Side-chain requirements of a minibinder for the exodeoxyribonuclease 7 small subunit

The target is the exodeoxyribonuclease 7 small subunit from Chloroflexota: MSENELGALSFEEIMDELEKSVSDLENGKLPLSKASEVYEKGMKLAEEASKRLSDTEIKITDIKKAFEEKIEISSQSENDLDI

The starting design is a 92-residue minibinder: SLKYQGLMLFLAVVVSRQAKKEKNPKAEKLMKEIVDILYDAIKKDDPSKFEDVVEAIYSRLSKIYKIDPGLQDFIDIVKMFIDLYIEDVKNN

The predicted pose of the binder on its target:
Amino acid sequence: MSENELGALSFEEIMDELEKSVSDLENGKLPLSKASEVYEKGMKLAEEASKRLSDTEIKITDIKKAFEEKIEISSQSENDLDI
Amino acid sequence: SLKYQGLMLFLAVVVSRQAKKEKNPKAEKLMKEIVDILYDAIKKDDPSKFEDVVEAIYSRLSKIYKIDPGLQDFIDIVKMFIDLYIEDVKNN
């Protein structure tokens, strides 16, 4: 993933890409080269997300609530919330 | 640091995904406790506490295994990312 593409993603899109990286790992048995690739990609995404948390001075409590709300909506499996 | 917070956030994603699938409420509760530990670690951003945080996570993973040994693949993924982080930090 290029630096330009990473900078264009919203915080929620970064978290979605991180989730996809983990899902790919869970999909099958891990060859060693795949595990390292997933770690490297995932850490780049996670570091960018963490940088945005620091830069915006958002309280972690507010972020935790936002993550839990978004995750719970996704696990309830409605297609799309539209709005 | 960005790497420390990054690992904790990455692990929070991994554990949250498993908690959403988890059918056993005792195992699910332990997974949510791990997520809370990880968010707290992000907030404090204190890499000197890394070993304490890992110990707290591993304690709960051990209890999860006792509840359902079929979760070993999940537990292995969490441990593997922690090990990769340790090697990453050592080489810097």
């Amino acid at each position: 993933m290029s630096e330009n593409e990473l900078g264009a993603l919203s915080f929620e899109e970064i978290m979605d890409e991180l989730e996809k990286s983990v899902s790919d790992l869970e999909n099958g048995k891990l060859p060693l080269s795949k595990a390292s690739e997933v770690y490297e990609k995932g850490m780049k995404l996670a570091e960018e997300a963490s940088k945005r948390l620091s830069d915006t001075e958002i309280k972690i409590t507010d972020i935790k609530k936002a993550f839990e709300e978004k995750i719970e909506i996704s696990s309830q499996s409605e297609n799309d919330l539209d709005i | 640091s960005l790497k420390y917070q990054g690992l904790m956030l990455f692990l929070a994603v991994v554990v949250s995904r498993q908690a959403k699938k988890e059918k056993n409420p005792k195992a699910e509760k332990l997974m949510k406790e791990i997520v809370d530990i990880l968010y707290d670690a992000i907030k404090k951003d204190d890499p000197s506490k890394f070993e304490d945080v890992v110990e707290a996570i591993y304690s709960r993973l051990s209890k999860i295994y006792k509840i359902d040994p079929g979760l070993q693949d999940f537990i292995d993924i969490v441990k593997m990312f922690i090990d990769l982080y340790i090697e990453d930090v050592k080489n810097n």

The site is helical. Binder helix 1 lays Leu9, Phe10, Val13 and Val14 on a largely nonpolar surface that includes target Met15, Leu18, Val22, Tyr39, Gly42 and Met43, while binder Arg17 and Lys21 meet an acidic edge formed by target Glu19 and Glu26. Binder helix 4 covers target Leu25, Ala35 and Tyr39, and helix 2 reaches target Ile60, Lys64 and Phe67. All structures and binding effects described here are predictions, not measurements.

Variant 1. Predicted affinity for the target is reduced after the binder mutations R17N and D88N. Arg17, in helix 1, forms salt bridges with target Glu19 and Glu26, which the short, neutral Asn17 only grazes, and binder Lys21 also loses its bridge to Glu26. In helix 4, Asn88 gives up the aspartate's hydrogen bond to target Tyr39. Either site could account for the decline.

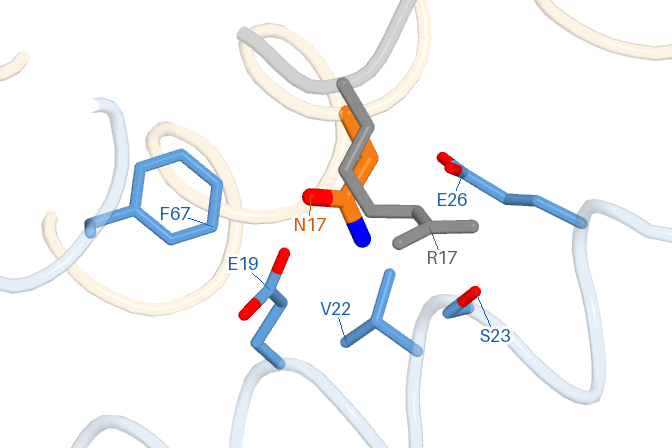
R17N beside target Glu19, Val22, Ser23 and Glu26, with the old side chain gray, the new one orange and target residues blue. Throughout, dashed lines are the polar contacts of just the one model drawn; some don't hold up in repeat predictions, and the text doesn't count them.

Variant 2. With Y39F and L84F, the binder is predicted to bind about as strongly as the starting design. In helix 2, Phe39 keeps the tyrosine's contacts with target Lys64 and Phe67 and adds Ile63. In helix 4, Leu84 rests on target Tyr39, whereas Phe84 also reaches Ala35 and Ser36. Binder Asp88 stops packing against target Tyr39, which may offset these additions.

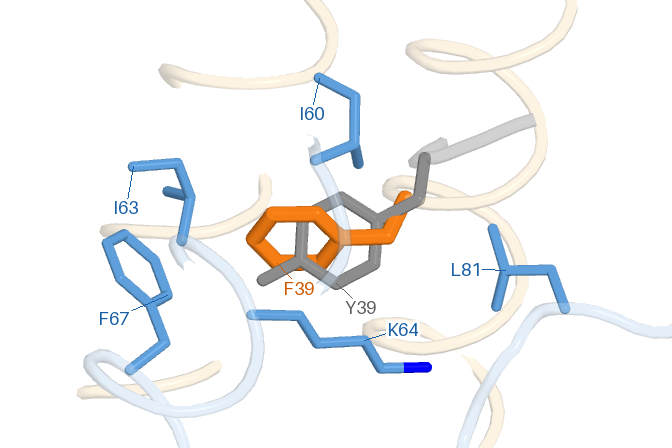
Binder Y39F beside target Ile60, Ile63, Lys64 and Phe67.

Variant 3. The complex with the F10G, D88Y variant is predicted to be far less tight than the starting complex, and no reliable binding mode emerges. Glycine deletes the helix 1 ring that spans target Leu18, Val22, Tyr39, Gly42 and Met43, and tends to destabilize helices. Tyr88 also replaces a hydrogen-bond partner of target Tyr39, so the cause may be shared.

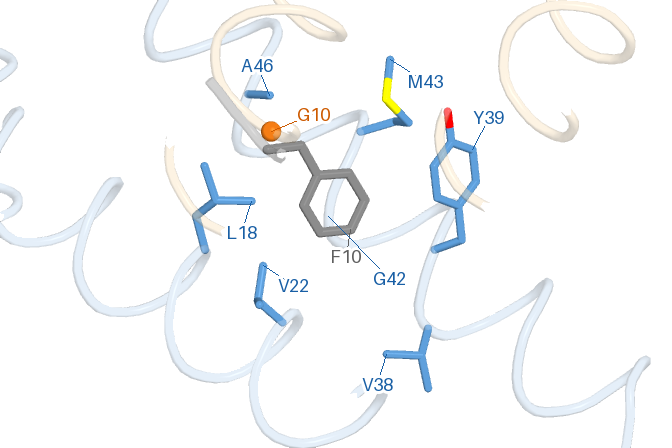
F10G among target Leu18, Val22, Tyr39, Gly42 and Met43.

Variant 4. When F10P and D36S are introduced into the starting design, predicted binding declines sharply, and the binder's placement becomes uncertain. Proline removes the same ring and lacks the backbone amide hydrogen that a helix uses. In helix 2, serine removes the charge that pairs Asp36 with target Lys64.

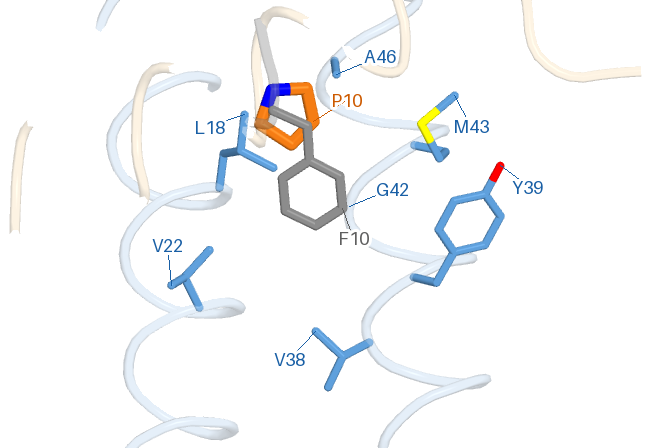
F10P, laid onto the earlier design's pose, among target Leu18, Val22, Tyr39 and Met43.

Variant 5. Computed affinity after K3N and R17Y is greatly reduced. Lys3, early in helix 1, only brushes target Met43 and Glu47, whereas Arg17 pairs with target Glu19 and Glu26. An uncharged tyrosine probably suits that acidic edge poorly, but the modelled complex is too uncertain to show new contacts.

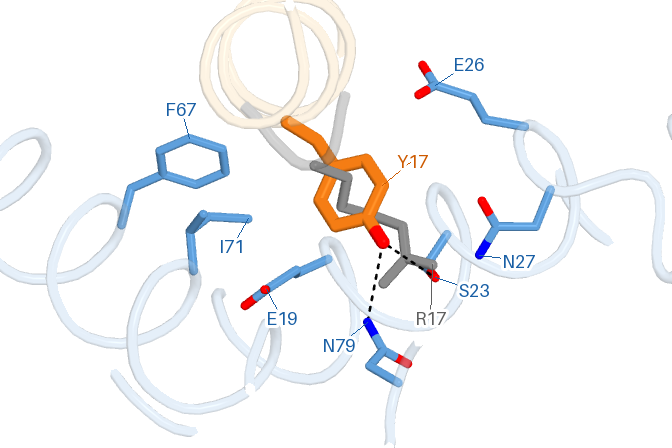
R17Y near target Glu19, Ser23, Glu26 and Asn27.

Variant 6. A binder carrying S16M and K20M is expected to bind about as strongly as the starting design. In helix 1, Ser16 skims target Ile71, and Lys20 lies against Ile71 and Ser75. Both methionines settle on target Phe67 instead, and binder Ile77 gains contact with target Glu26. The exchange appears roughly even.

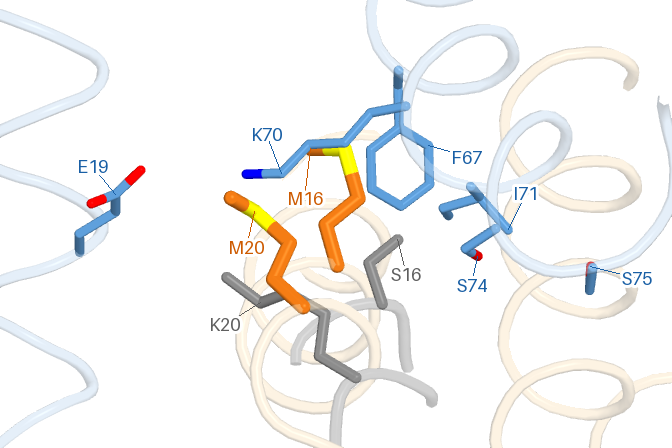
K20M and S16M near target Phe67, Ile71 and Ser75.

Variant 7. The D36T, I42A variant forms a far weaker predicted complex than the starting design, with no dependable geometry. Threonine cannot reproduce the salt bridge from Asp36 to target Lys64, and alanine removes most of the side chain that meets target Ile60. Together they may loosen the hold of helix 2 or disturb the binder's fold.

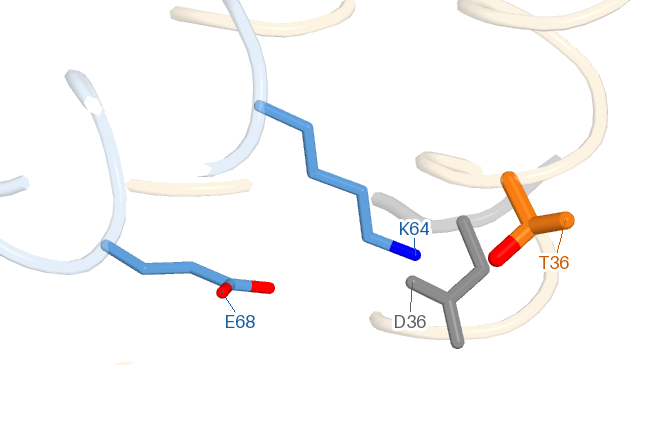
D36T beside target Lys64 and Glu68.

Variant 8. When K20E and L84F enter the starting design, modelled binding declines. Phe84 again extends from target Tyr39 to Ala35 and Ser36. Glu20 keeps the lysine's contact with target Ile71 but brings a negative charge close to target Glu72. Since L84F is tolerated in variant 2, this repulsion is a plausible cause, although it is not tested alone.

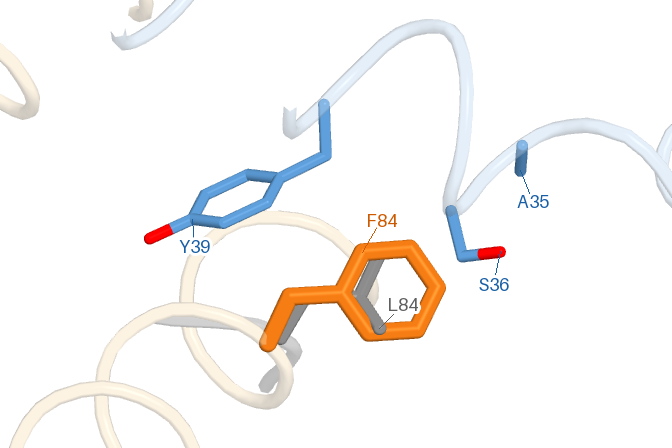
L84F beside target Ala35, Ser36 and Tyr39.

Variant 9. Predicted affinity after E28K and F81L is greatly improved. Position 28, in helix 2, makes no lasting target contact with either residue, and Leu81, in helix 4, touches target Leu25 and Tyr39 just as Phe81 does. The new contacts arise in helix 1: binder Lys3 forms a salt bridge with target Glu47, Phe10 reaches target Leu25, and Val13 reaches target Val22. The smaller leucine may let the helices seat more closely, and the charge reversal may suit an acidic target, but the effects cannot be separated. Both mutations are carried forward in the best design so far.

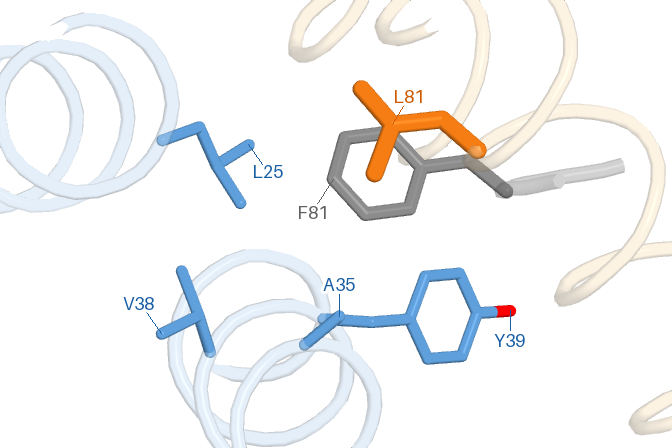
F81L beside target Leu25, Ala35, Val38 and Tyr39.

Variant 10. With L9A and D36S, the binder is predicted to bind more weakly than the best design so far. Leu9, in helix 1, contacts target Met15, Ala46 and Phe67, of which the short alanine retains only Phe67. Ser36 loses the salt bridge to target Lys64, and the bridge from binder Lys3 to target Glu47 also disappears. Lost packing and lost charge pairing may both contribute.

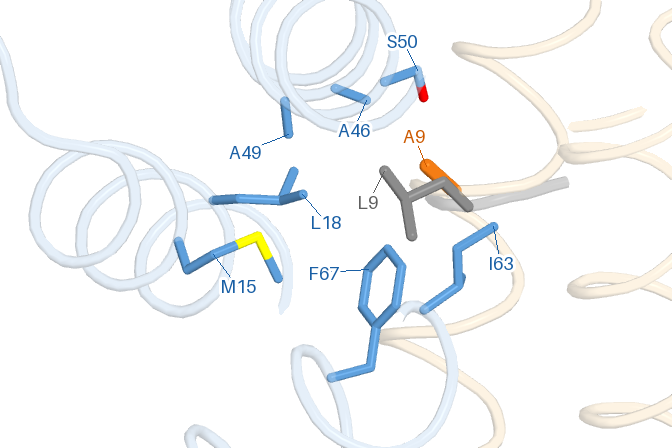
L9A among target Met15, Leu18, Ala46 and Phe67.

Variant 11. The modelled complex with the Q5S, F10N variant is far less tight than that of the best design so far. Position 5, in helix 1, makes only glancing contact with target Ser50 before and after. Of the broad surface under Phe10, Asn10 retains only target Gly42. A small polar amide is probably a poor cover for this nonpolar patch.

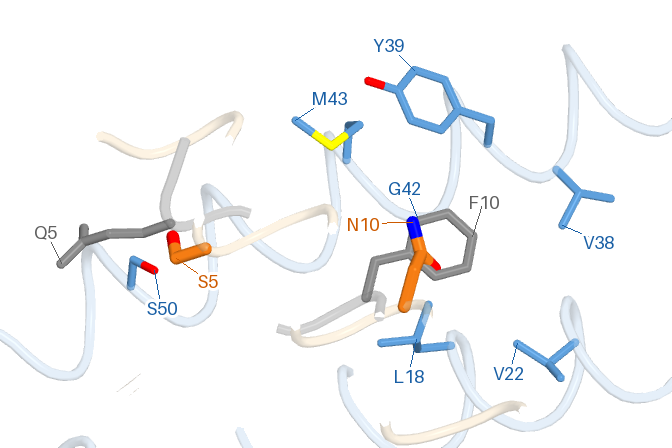
F10N and Q5S with target Leu18, Val22, Tyr39, Gly42, Met43 and Ser50.

Variant 12. When L2R and F10M are introduced into the best design so far, predicted binding falls steeply. At the start of helix 1, Arg2 keeps the leucine's contacts with target Ser50 and Lys51 and adds Glu47, but binder Lys3 loses its salt bridge there. Met10 holds target Tyr39, Gly42 and Met43 while losing Leu18, Val22 and Leu25, suggesting that a flexible nonpolar chain cannot replace a broad ring.

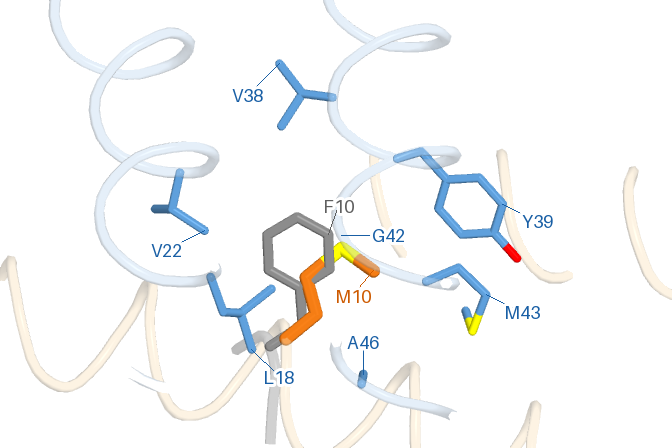
F10M among target Leu18, Val22, Tyr39, Gly42 and Met43.

Variant 13. Computed affinity after K21R and L84F is improved. Arg21, in helix 1, preserves the lysine's salt bridge to target Glu26. Where Leu84 meets only target Tyr39, Phe84 also covers Leu32, Ala35 and Ser36. The Leu32 contact is absent in variants 2 and 8, so the ring may fit better in this background, although the arginine could also supply the gain. Both mutations are kept, making this the best design so far.

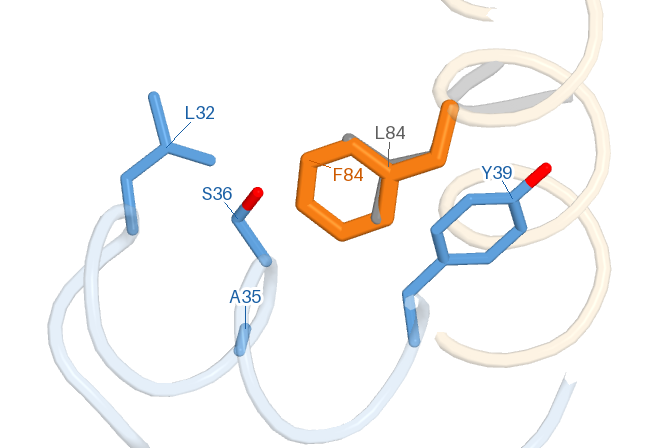
L84F among target Leu32, Ala35, Ser36 and Tyr39.

Variant 14. A binder carrying K43W and F84N is expected to bind more weakly than the best design so far. In helix 2, Trp43 reaches target Ile60, whereas Lys43 has no persistent partner. Asn84 keeps target Tyr39 but withdraws from Leu32, Ala35 and Ser36. The added tryptophan contact apparently fails to make up for the lost ring.

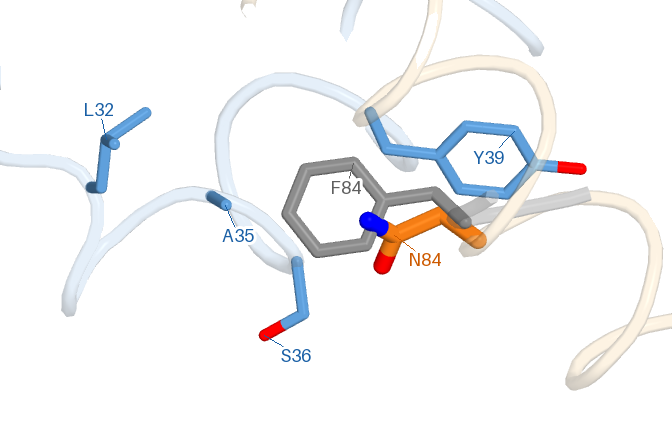
F84N among target Leu32, Ala35, Ser36 and Tyr39.

Variant 15. The complex with the K3M, Y85V variant is predicted to be much weaker than that of the best design so far. Methionine resembles lysine in length but cannot form its salt bridge to target Glu47. In helix 4, Val85 still touches target Tyr39, though binder Asp88 no longer packs there. The lost charge and the smaller, less helix-favoring valine are both plausible causes.

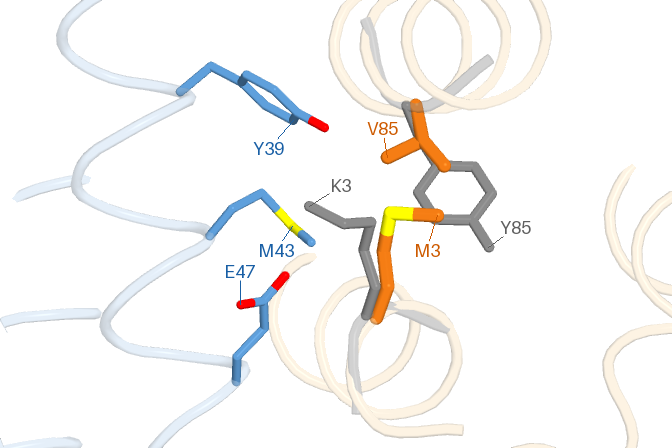
K3M and Y85V with target Tyr39, Met43 and Glu47.

Variant 16. When L2R and F10L enter the best design so far, modelled binding declines sharply. Arg2 loses the leucine's contact with target Ser50 and sits near the like charge of target Lys51. Leu10 retains only target Gly42 and Met43 from the ring's footprint, and binder Lys3 loses its bridge to target Glu47. Because L2R accompanies both F10M and F10L, neither variant isolates the cost of removing the ring.

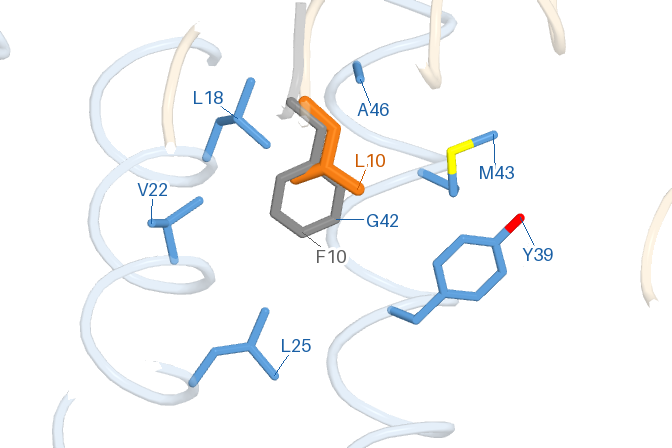
F10L among target Leu18, Val22, Leu25, Tyr39, Gly42 and Met43.

Variant 17. Predicted affinity after K23Y and L81W is greatly reduced, and the binder cannot be placed reliably. Lys23 lies in a loop with no stable target contact, while Leu81 sits against target Leu25 and Tyr39. Tryptophan may overfill that space, an interpretation consistent with the change from phenylalanine to leucine in variant 9.

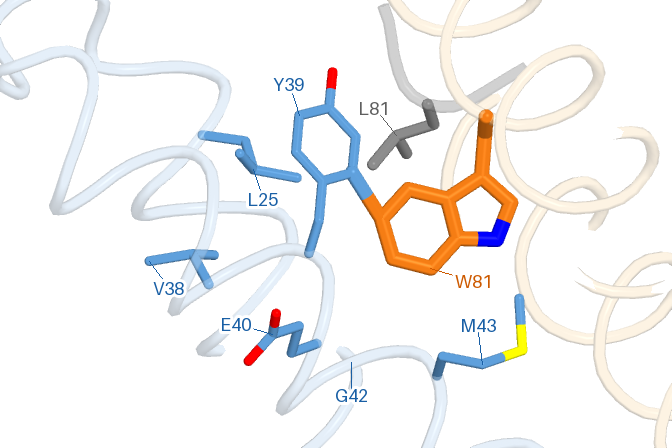
L81W among target Leu25, Val38, Tyr39 and Met43.

Variant 18. With K32R and V35I, the binder is predicted to bind about as strongly as the best design so far, and neither mutation is kept. Both are conservative changes in helix 2. Position 32 trades a faint contact with target Gln76 for one with Ile71. Ile35, unlike valine, rests on target Ile71, but binder Ser16 loses that contact, perhaps cancelling any benefit.

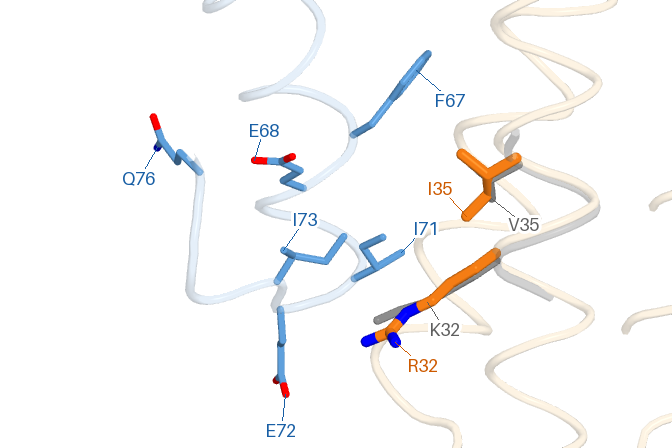
K32R and V35I near target Phe67, Ile71, Glu72 and Gln76.

Variant 19. The K3N, G6N variant forms a far less tight computed complex than the best design so far. Asn3 loses the salt bridge to target Glu47. Gly6, in helix 1, hardly meets target Met43, Ala46 and Glu47, whereas Asn6 lies against them, and binder Leu2 leaves target Ser50 and Lys51. The added side chain may wedge the start of the helix away from the target.

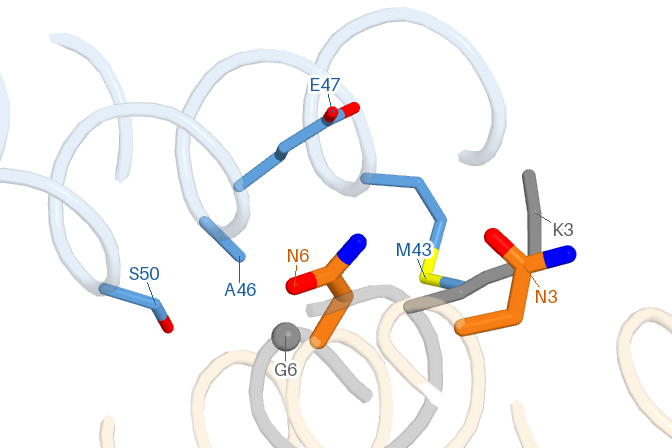
G6N and K3N beside target Met43, Ala46, Glu47 and Ser50.

The best design overall is variant 13, which differs from the start by K21R, E28K, F81L and L84F: SLKYQGLMLFLAVVVSRQAKREKNPKAKKLMKEIVDILYDAIKKDDPSKFEDVVEAIYSRLSKIYKIDPGLQDFIDIVKMLIDFYIEDVKNN

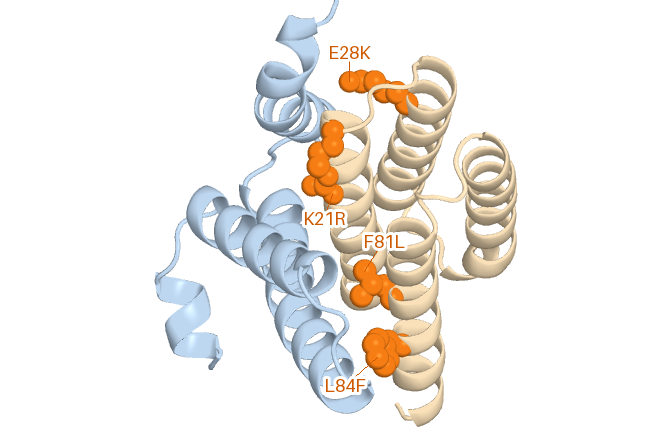
The whole final complex, with the target pale blue, the binder pale orange and side chains that differ from the start as orange spheres.

Because the mutations come in pairs, preferences at single positions remain inferences. The predictions favor a nonpolar center built from binder helices 1 and 4. Phe10 spans target Leu18, Val22, Leu25, Tyr39, Gly42 and Met43, supported by binder Leu9, Val13 and Val14, and every variant that replaces it fares far worse. In helix 4, the favored combination is a medium aliphatic residue at 81, found together with Lys28 in helix 2, and an aromatic ring at 84, with Tyr85 and the hydrogen-bonding Asp88 against target Tyr39.

Around this center, the predictions favor positive charges at binder positions 3, 17 and 21, facing target Glu47, Glu19 and Glu26. Extra nonpolar contact near target Phe67 and Ile71 brings no clear benefit, yet variants that replace binder Asp36 fare worse. The changes to avoid, on these predictions, are smaller side chains at binder positions 9, 10, 84 and 85, added bulk at 6 and 81, neutral residues at 3 and 17, and like charges beside target Lys51 or Glu72.